The target was a DUF370 domain-containing protein from Eubacteriales.

Target sequence: MIYMYIHIGGDITLPSDKIIGIFDIEKTSVNKDVNDYLMKLQKQGRIYYVSYDMPKSFIVTKDYVYISNVSVFTLKRRFADNEIRSEI

Starting nanobody (VHH) sequence: QVQLVESGGGLVQAGGSLRLSCAASGFDIRFYNMAWFRRAPGKEREFVAAIRAFTGRTYYADSVKGRFTISRDHAKNTVSLQMNSLRPEDTAVYYCAALFLFLIDLIREDLYDYWGQGTRVTVSA

The predicted pose of the binder on its target:
Amino acid sequence: MIYMYIHIGGDITLPSDKIIGIFDIEKTSVNKDVNDYLMKLQKQGRIYYVSYDMPKSFIVTKDYVYISNVSVFTLKRRFADNEIRSEI
Amino acid sequence: QVQLVESGGGLVQAGGSLRLSCAASGFDIRFYNMAWFRRAPGKEREFVAAIRAFTGRTYYADSVKGRFTISRDHAKNTVSLQMNSLRPEDTAVYYCAALFLFLIDLIREDLYDYWGQGTRVTVSA
Repeated sequence: MIYMYIHIGGDITLPSDKIIGIFDIEKTSVNKDVNDYLMKLQKQGRIYYVSYDMPKSFIVTKDYVYISNVSVFTLKRRFADNEIRSEI
Repeated sequence: QVQLVESGGGLVQAGGSLRLSCAASGFDIRFYNMAWFRRAPGKEREFVAAIRAFTGRTYYADSVKGRFTISRDHAKNTVSLQMNSLRPEDTAVYYCAALFLFLIDLIREDLYDYWGQGTRVTVSA
């Protein structure tokens, strides 16, 4: 199977096989433990803000967490489209 | 290296105004919900006002709504509290606090990550 790149906002694309998870900032609420983990990553320079627009999602990879202004709905649709296209 | 420094406290007569400022260093306030809390003599610390990261949506305790205004300046990395129509019951030490952007609940003091040392406000009758 050949994985494609997924556009996550701004000028940033990620290989689809590097994405561990996609999370909704607005609707799924981050609890204190997750917020503390993300703050730790911020202090370590491991958070990448794809834009400074209102954040809607964060995308977890092994090395970085990306803060994106693209909705989880849109990102999941892009992920699903890649799965269909890569099987062709 | 992280520091919050409040300033602008002092003695003011009832009905007067005062502007508090909080200078942040070691982190960028764009990524934090910023808040003011206060502690009156003999009382527990209470929420006063907050401004949400990115959106800038503001929240106020009922006791200060309409009299106090929270604002921020990203270029100076500061947050301010404009206090108008001051009352003797506003007498307190005022604290600036910061909470990393992802938490929804802004009124619980135990969630806040960084705290200033406070600035005293005294409102005389």

All structures and binding outcomes reported here came from computation rather than experiment.

## Design 1: F100D

The F100D substitution in CDR3 diminished predicted affinity relative to the starting design. Binder F100 had rested against helical target residues N35, L38, M39 and Q42 and strand residue I47, with a backbone hydrogen bond to N35. The variant could not be placed reliably on the target. Aspartate probably suited this partly hydrophobic patch poorly, being small and costly to strip of water.

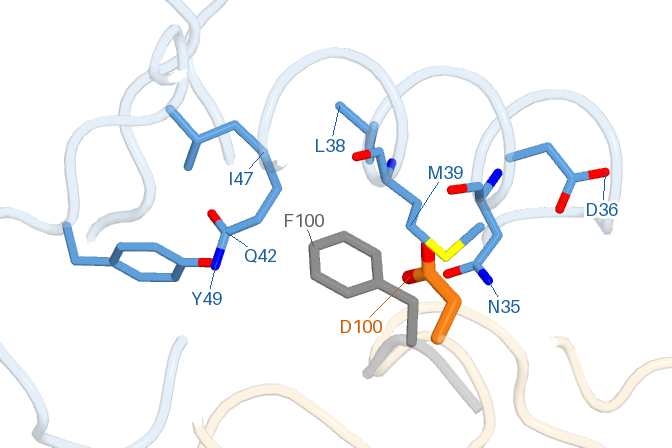
F100D laid onto the earlier design's pose, with the old side chain in gray, the new one in orange and target residues including L38, M39 and I47 in blue. Only one of the repeated predictions is pictured each time, with dashes for its possible hydrogen bonds; the discussion ignores those that don't recur across predictions.

## Design 2: L103Q

Benchmarked against the starting design, the L103Q variant ranked lower for predicted binding. In CDR3, L103 had lain against target N31, K32 and N35, whereas the glutamine variant gave no dependable binding geometry. Although those neighbors are polar, leucine may have fitted their carbon-bearing portions better than a flexible amide side chain did.

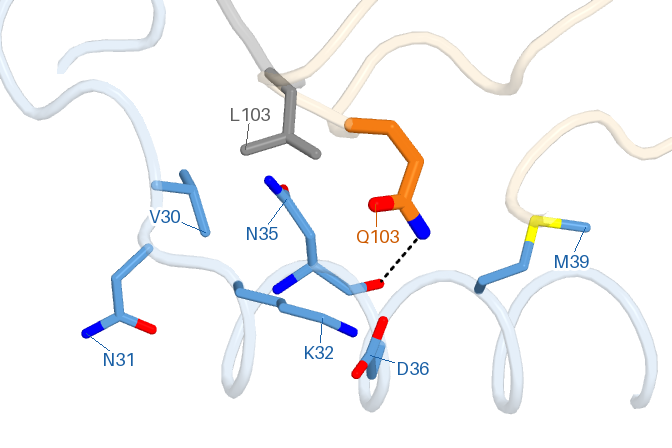
L103Q beside target N31, K32 and N35.

## Design 3: F100H

When F100H was modeled, the complex with the target was destabilized, and its arrangement was too uncertain to assign contacts. Histidine preserved a flat ring at this CDR3 position, but a smaller and more polar one. Aromatic shape alone therefore appeared insufficient beside target L38, M39 and I47.

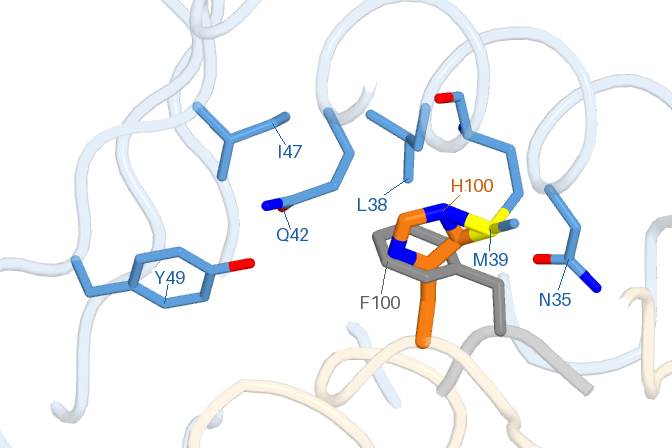
F100H with target L38, M39, Q42 and I47.

## Design 4: F100T

With F100T, predicted affinity was diminished, and the starting design remained the current lead. No reliable placement emerged. Threonine is short and carries a hydroxyl, so it was unlikely to span the surface from target N35 to I47 as phenylalanine had. Together, the replacements at binder position 100 suggested a preference for nonpolar bulk, without separating size from polarity.

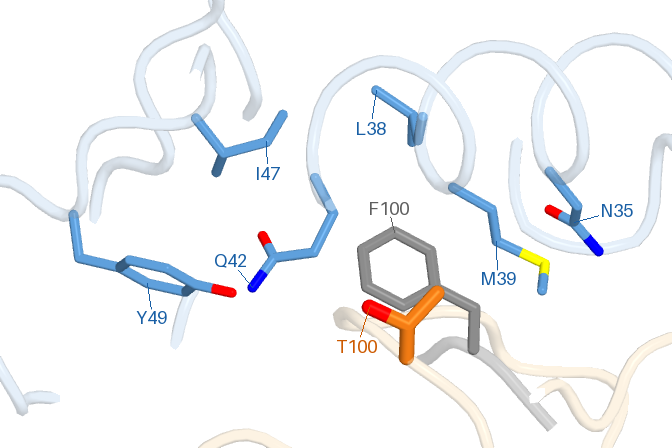
F100T near target N35, L38, M39 and I47.

## Design 5: F31V

Compared with the current lead, the F31V variant ranked higher for predicted binding and was carried forward. This CDR1 position touched target Y49 and Y52 both before and after the substitution, while neighboring binder Y32 gained a contact with target M39. The compact valine may have preserved nonpolar contact with the tyrosines while giving the loop more room to settle.

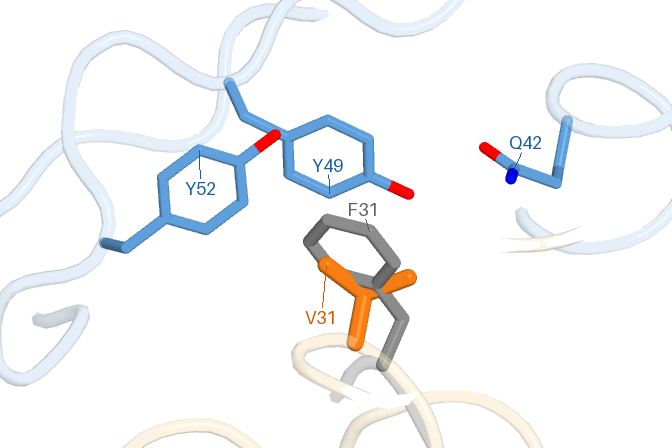
F31V beside target Q42, Y49 and Y52.

## Design 6: F54N

Modeling F54N in CDR2 strongly destabilized the complex relative to the current lead. Binder F54 had nestled against target Y49, Y52 and P55, and with asparagine the nanobody had no well-defined placement. Tyrosine and proline rings offer broad surfaces to an aromatic partner, which a small polar amide probably could not cover.

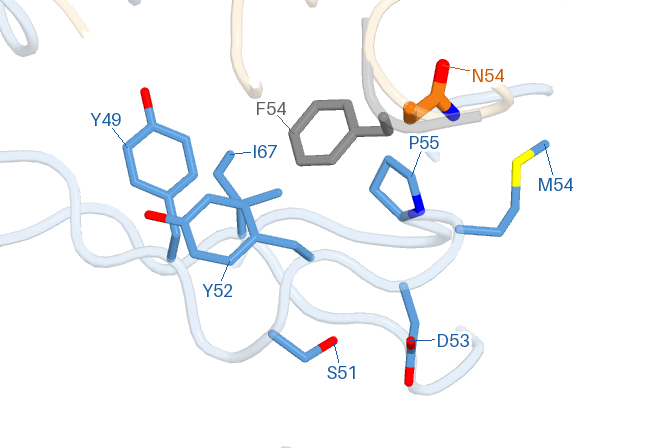
F54N laid onto the earlier design's pose, near target Y49, Y52 and P55.

## Design 7: L101W

The CDR3 substitution L101W improved predicted affinity over the current lead and was retained. Leucine had contacted only target L38. Tryptophan instead reached target I25, Y49, P55 and I67 and formed a hydrogen bond to Y49, suggesting that its large ring filled a mostly hydrophobic site that also offered a polar partner.

Other contacts changed with it. Binder F102 gained packing against target T28, V34 and N35, while binder F100 lost its contact with I47 and its backbone hydrogen bond to N35. Binder Y32 also lost target M39. The gains apparently outweighed these losses.

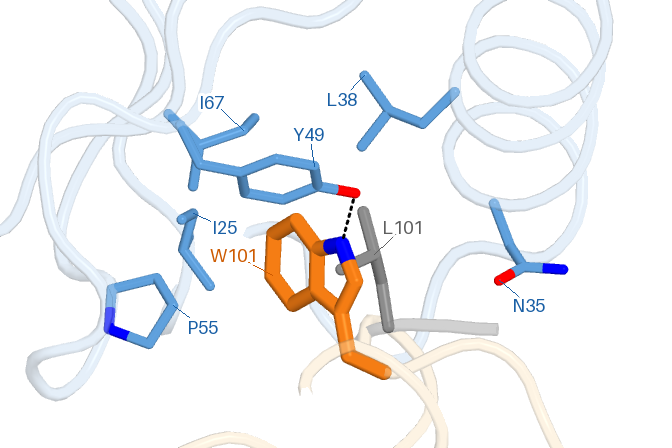
L101W among target I25, L38, Y49, P55 and I67.

## Design 8: E109P

Benchmarked against the current lead, the E109P variant ranked about equally for predicted binding and was not adopted. Neither glutamate nor proline at this CDR3 position made a persistent target contact. This part of the loop seemed to tolerate both the loss of a negative charge and a more constrained backbone.

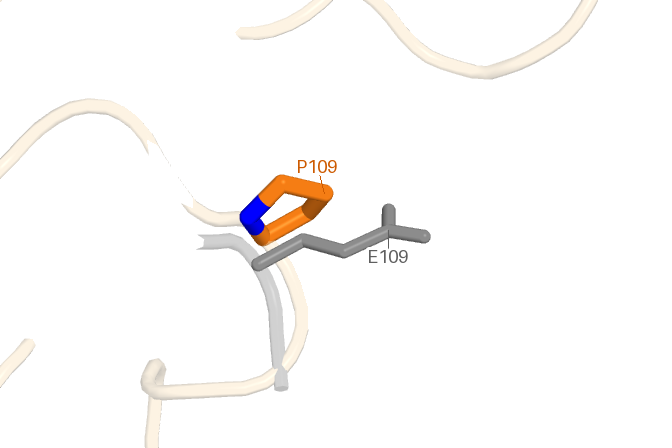
E109P, with no target residue close enough to be drawn.

## Design 9: I107V

When I107V was modeled, the complex was essentially unaffected, and the current lead kept isoleucine. Neither side chain engaged the target consistently from this CDR3 position. Shortening it by one carbon preserved its branched, nonpolar character and probably removed nothing the interface relied on.

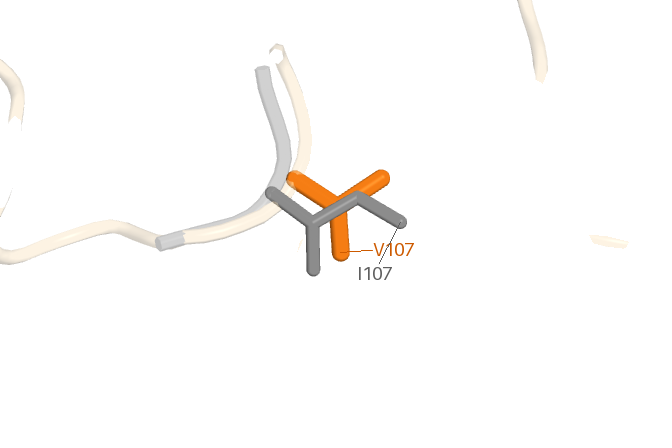
I107V, with no target residue within drawing range.

## Design 10: R108D

Predicted affinity improved with R108D, which joined F31V and L101W in the current lead. Neither arginine nor aspartate at this CDR3 position held a lasting target contact, but binder I104 gained one with target loop residue V30. The benefit therefore appeared indirect. Reversing the charge may have altered the loop's conformation or its electrostatic surroundings, although the contacts did not establish a mechanism.

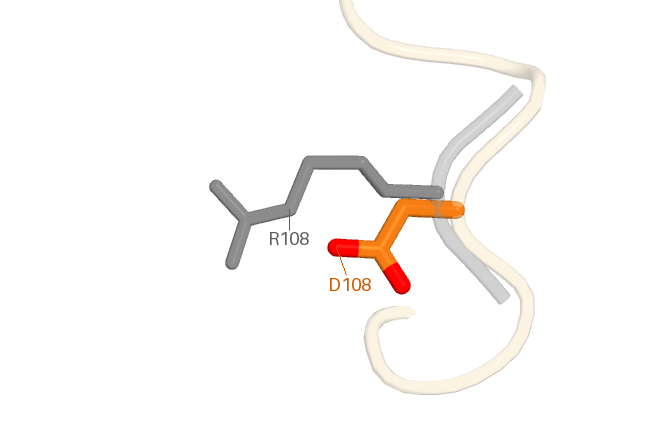
R108D, with no target residue near enough to show.

## Design 11: W101V

Against the current lead, the W101V variant ranked far lower for predicted binding. The tryptophan's contacts with target I25, Y49, P55 and I67 disappeared, as did its hydrogen bond, and valine only grazed target N35. The nanobody shifted, with its F102 leaving target T28, V34 and N35 for I25 and P55. Phenylalanine thus seemed to occupy part of the vacated site at the expense of its own contacts.

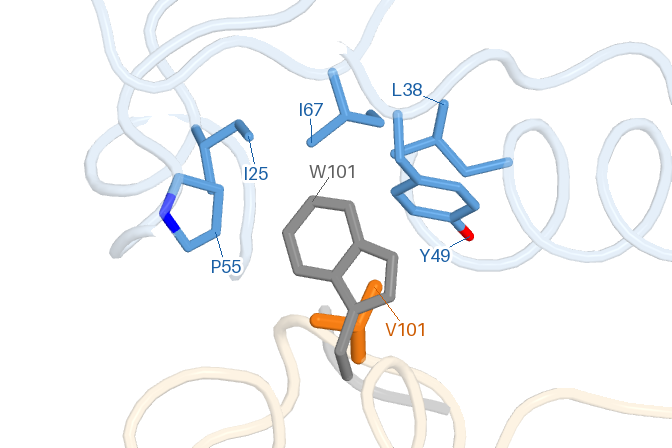
W101V with target I25, Y49, P55 and I67.

## Design 12: V31P

When V31P was modeled in CDR1, the complex was destabilized relative to the current lead. Valine had touched target Y49 and Y52, whereas proline kept only Y49. Because the two side chains are similar in size, the loss probably reflected proline's ring shape or its restriction of the backbone.

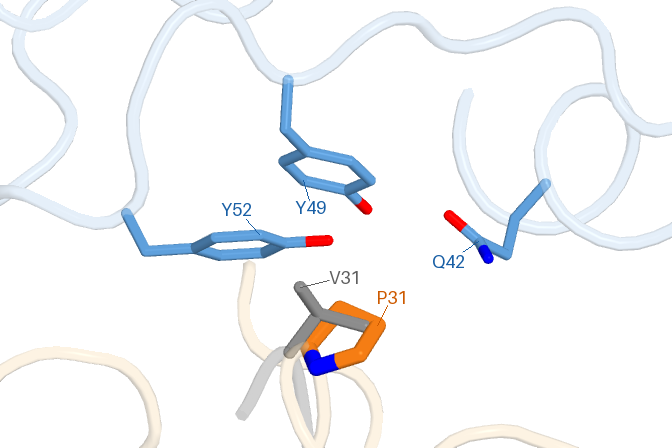
V31P next to target Q42, Y49 and Y52.

## Design 13: R30P

The R30P substitution sharply diminished predicted affinity versus the current lead. In CDR1, R30 had leaned against target Y52, but proline maintained no target contact. Arginine's long chain and flat charged group can both lie along an aromatic ring. Proline probably forfeited such an interaction and may also have distorted the loop.

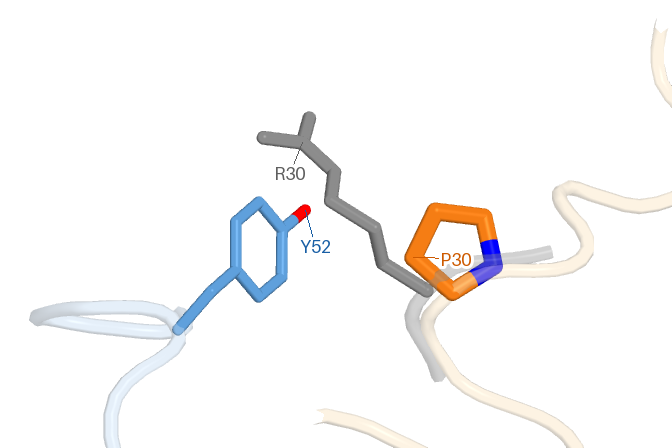
R30P with target Y52.

## Design 14: V31W

Benchmarked against the current lead, the V31W variant ranked far lower for predicted binding. Tryptophan met target Y49 and Y52 just as valine had, so the contacts did not explain the drop. Crowding was plausible, since valine had also outperformed the bulkier phenylalanine at this CDR1 position.

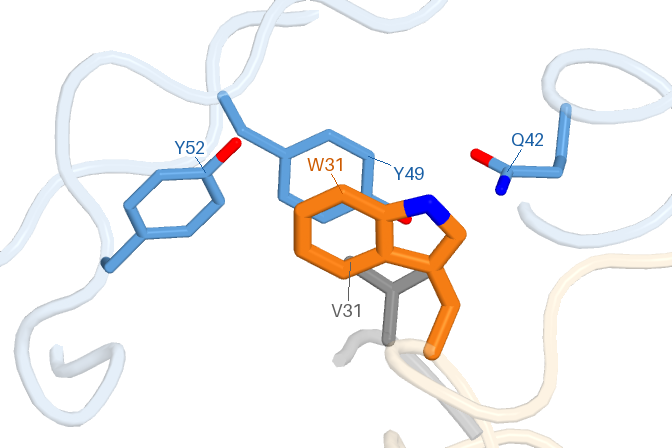
V31W alongside target Q42, Y49 and Y52.

## Design 15: R30V

With R30V, the modeled complex was less stable than that of the current lead. Valine preserved the contact with target Y52, which may explain why the penalty was smaller than for proline. Touching the tyrosine was apparently not enough, however, and arginine's reach or positive charge may have contributed.

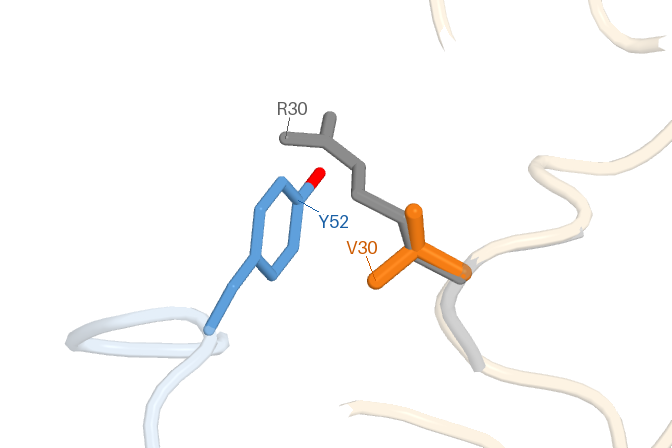
R30V beside target Y52.

## Design 16: D113P

Predicted affinity fell far below that of the current lead with D113P. Aspartate, late in CDR3, had contacted target M39, whereas proline found no consistent partner. Binder F100 also lost target L38, and binder F102 lost target T28 and S29.

In CDR1, D28 gained packing and a hydrogen bond with target Y52, and Y32 formed a hydrogen bond to target Q42, but these did not compensate. The spread of changes suggested that proline had disturbed how CDR3 presented its aromatic side chains.

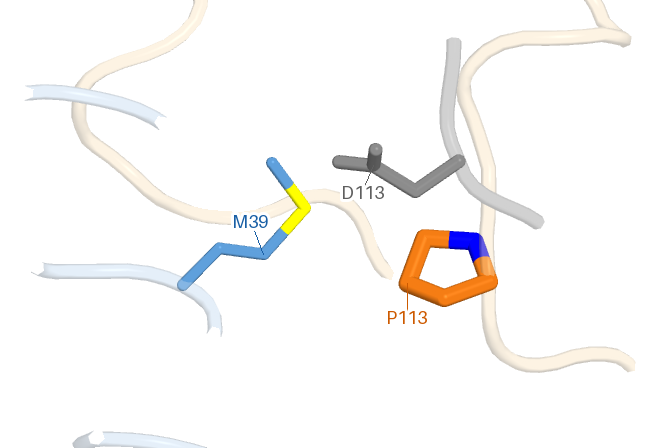
D113P near target M39.

## Design 17: W101I

Compared with the current lead, the W101I variant ranked far lower for predicted binding. Isoleucine made only marginal contact with target N35, giving up I25, P55, I67 and the hydrogen-bonded Y49. Binder F100 regained target I47, but binder F102 lost T28 and V34. Leucine, valine and isoleucine had all fallen short of tryptophan, suggesting that the site needed the ring's reach, its hydrogen bond or both.

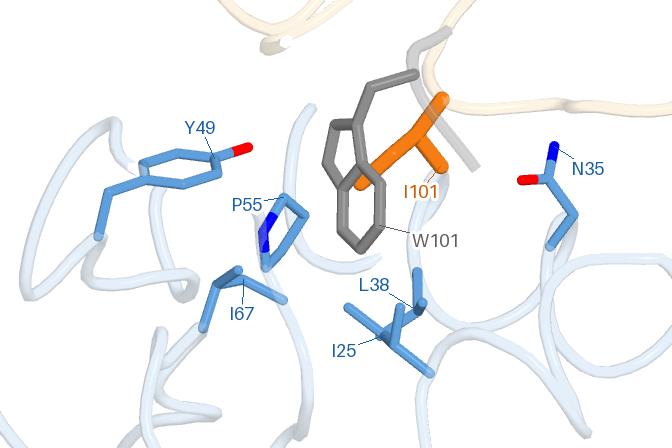
W101I with target I25, N35, Y49, P55 and I67.

## Design 18: Y114W

When Y114W was modeled, the complex was destabilized, and the current lead was kept. Both tyrosine and tryptophan lay against target M39 at the end of CDR3, leaving the decline unexplained by contacts. The larger ring found no new partner and may have fitted less comfortably.

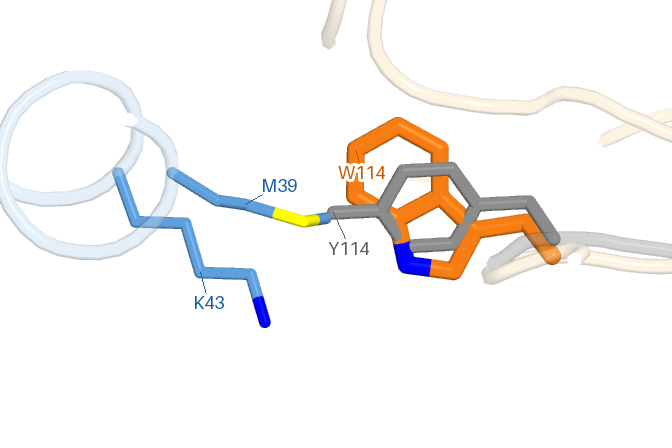
Y114W beside target M39 and K43.

## Final design and target preferences

The best design combined F31V, L101W and R108D. It ranked far above the starting design for predicted binding, and its interface was modeled with moderate confidence.

Final nanobody sequence: QVQLVESGGGLVQAGGSLRLSCAASGFDIRVYNMAWFRRAPGKEREFVAAIRAFTGRTYYADSVKGRFTISRDHAKNTVSLQMNSLRPEDTAVYYCAALFWFLIDLIDEDLYDYWGQGTRVTVSA

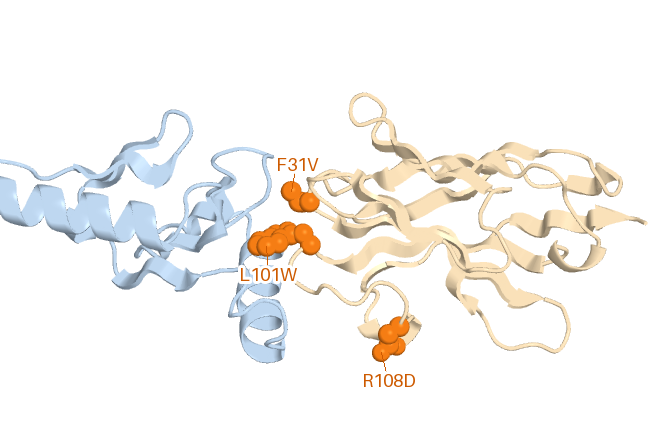
The whole final complex, with the target in pale blue, the binder in pale orange and the side chains changed by F31V, L101W and R108D as orange spheres.

The predictions favored an aromatic core in CDR3. Binder F100 covered target L38, M39 and Q42, while binder W101 spanned I25, Y49, P55 and I67 and hydrogen-bonded to Y49. Binder F102, which was never substituted, contacted target T28, S29, V34, N35 and L38. Around this core, leucine was preferred to glutamine at binder position 103 beside target N35, binder I104 met target V30, and binder D113 and Y114 rested against target M39. Aspartate was preferred to arginine at binder position 108 despite lacking a steady contact.

Around target Y49 and Y52, the predictions favored a long arginine at binder position 30, a compact valine at 31 and an aromatic phenylalanine at 54, with binder T55 touching target M54 nearby.

They disfavored smaller polar or charged residues at binder position 100, asparagine at 54, aliphatic residues at 101, and proline at 30, 31 or 113. Added bulk was predicted to help only where it reached new target surface: tryptophan was favorable at position 101 but unfavorable at 31 and 114.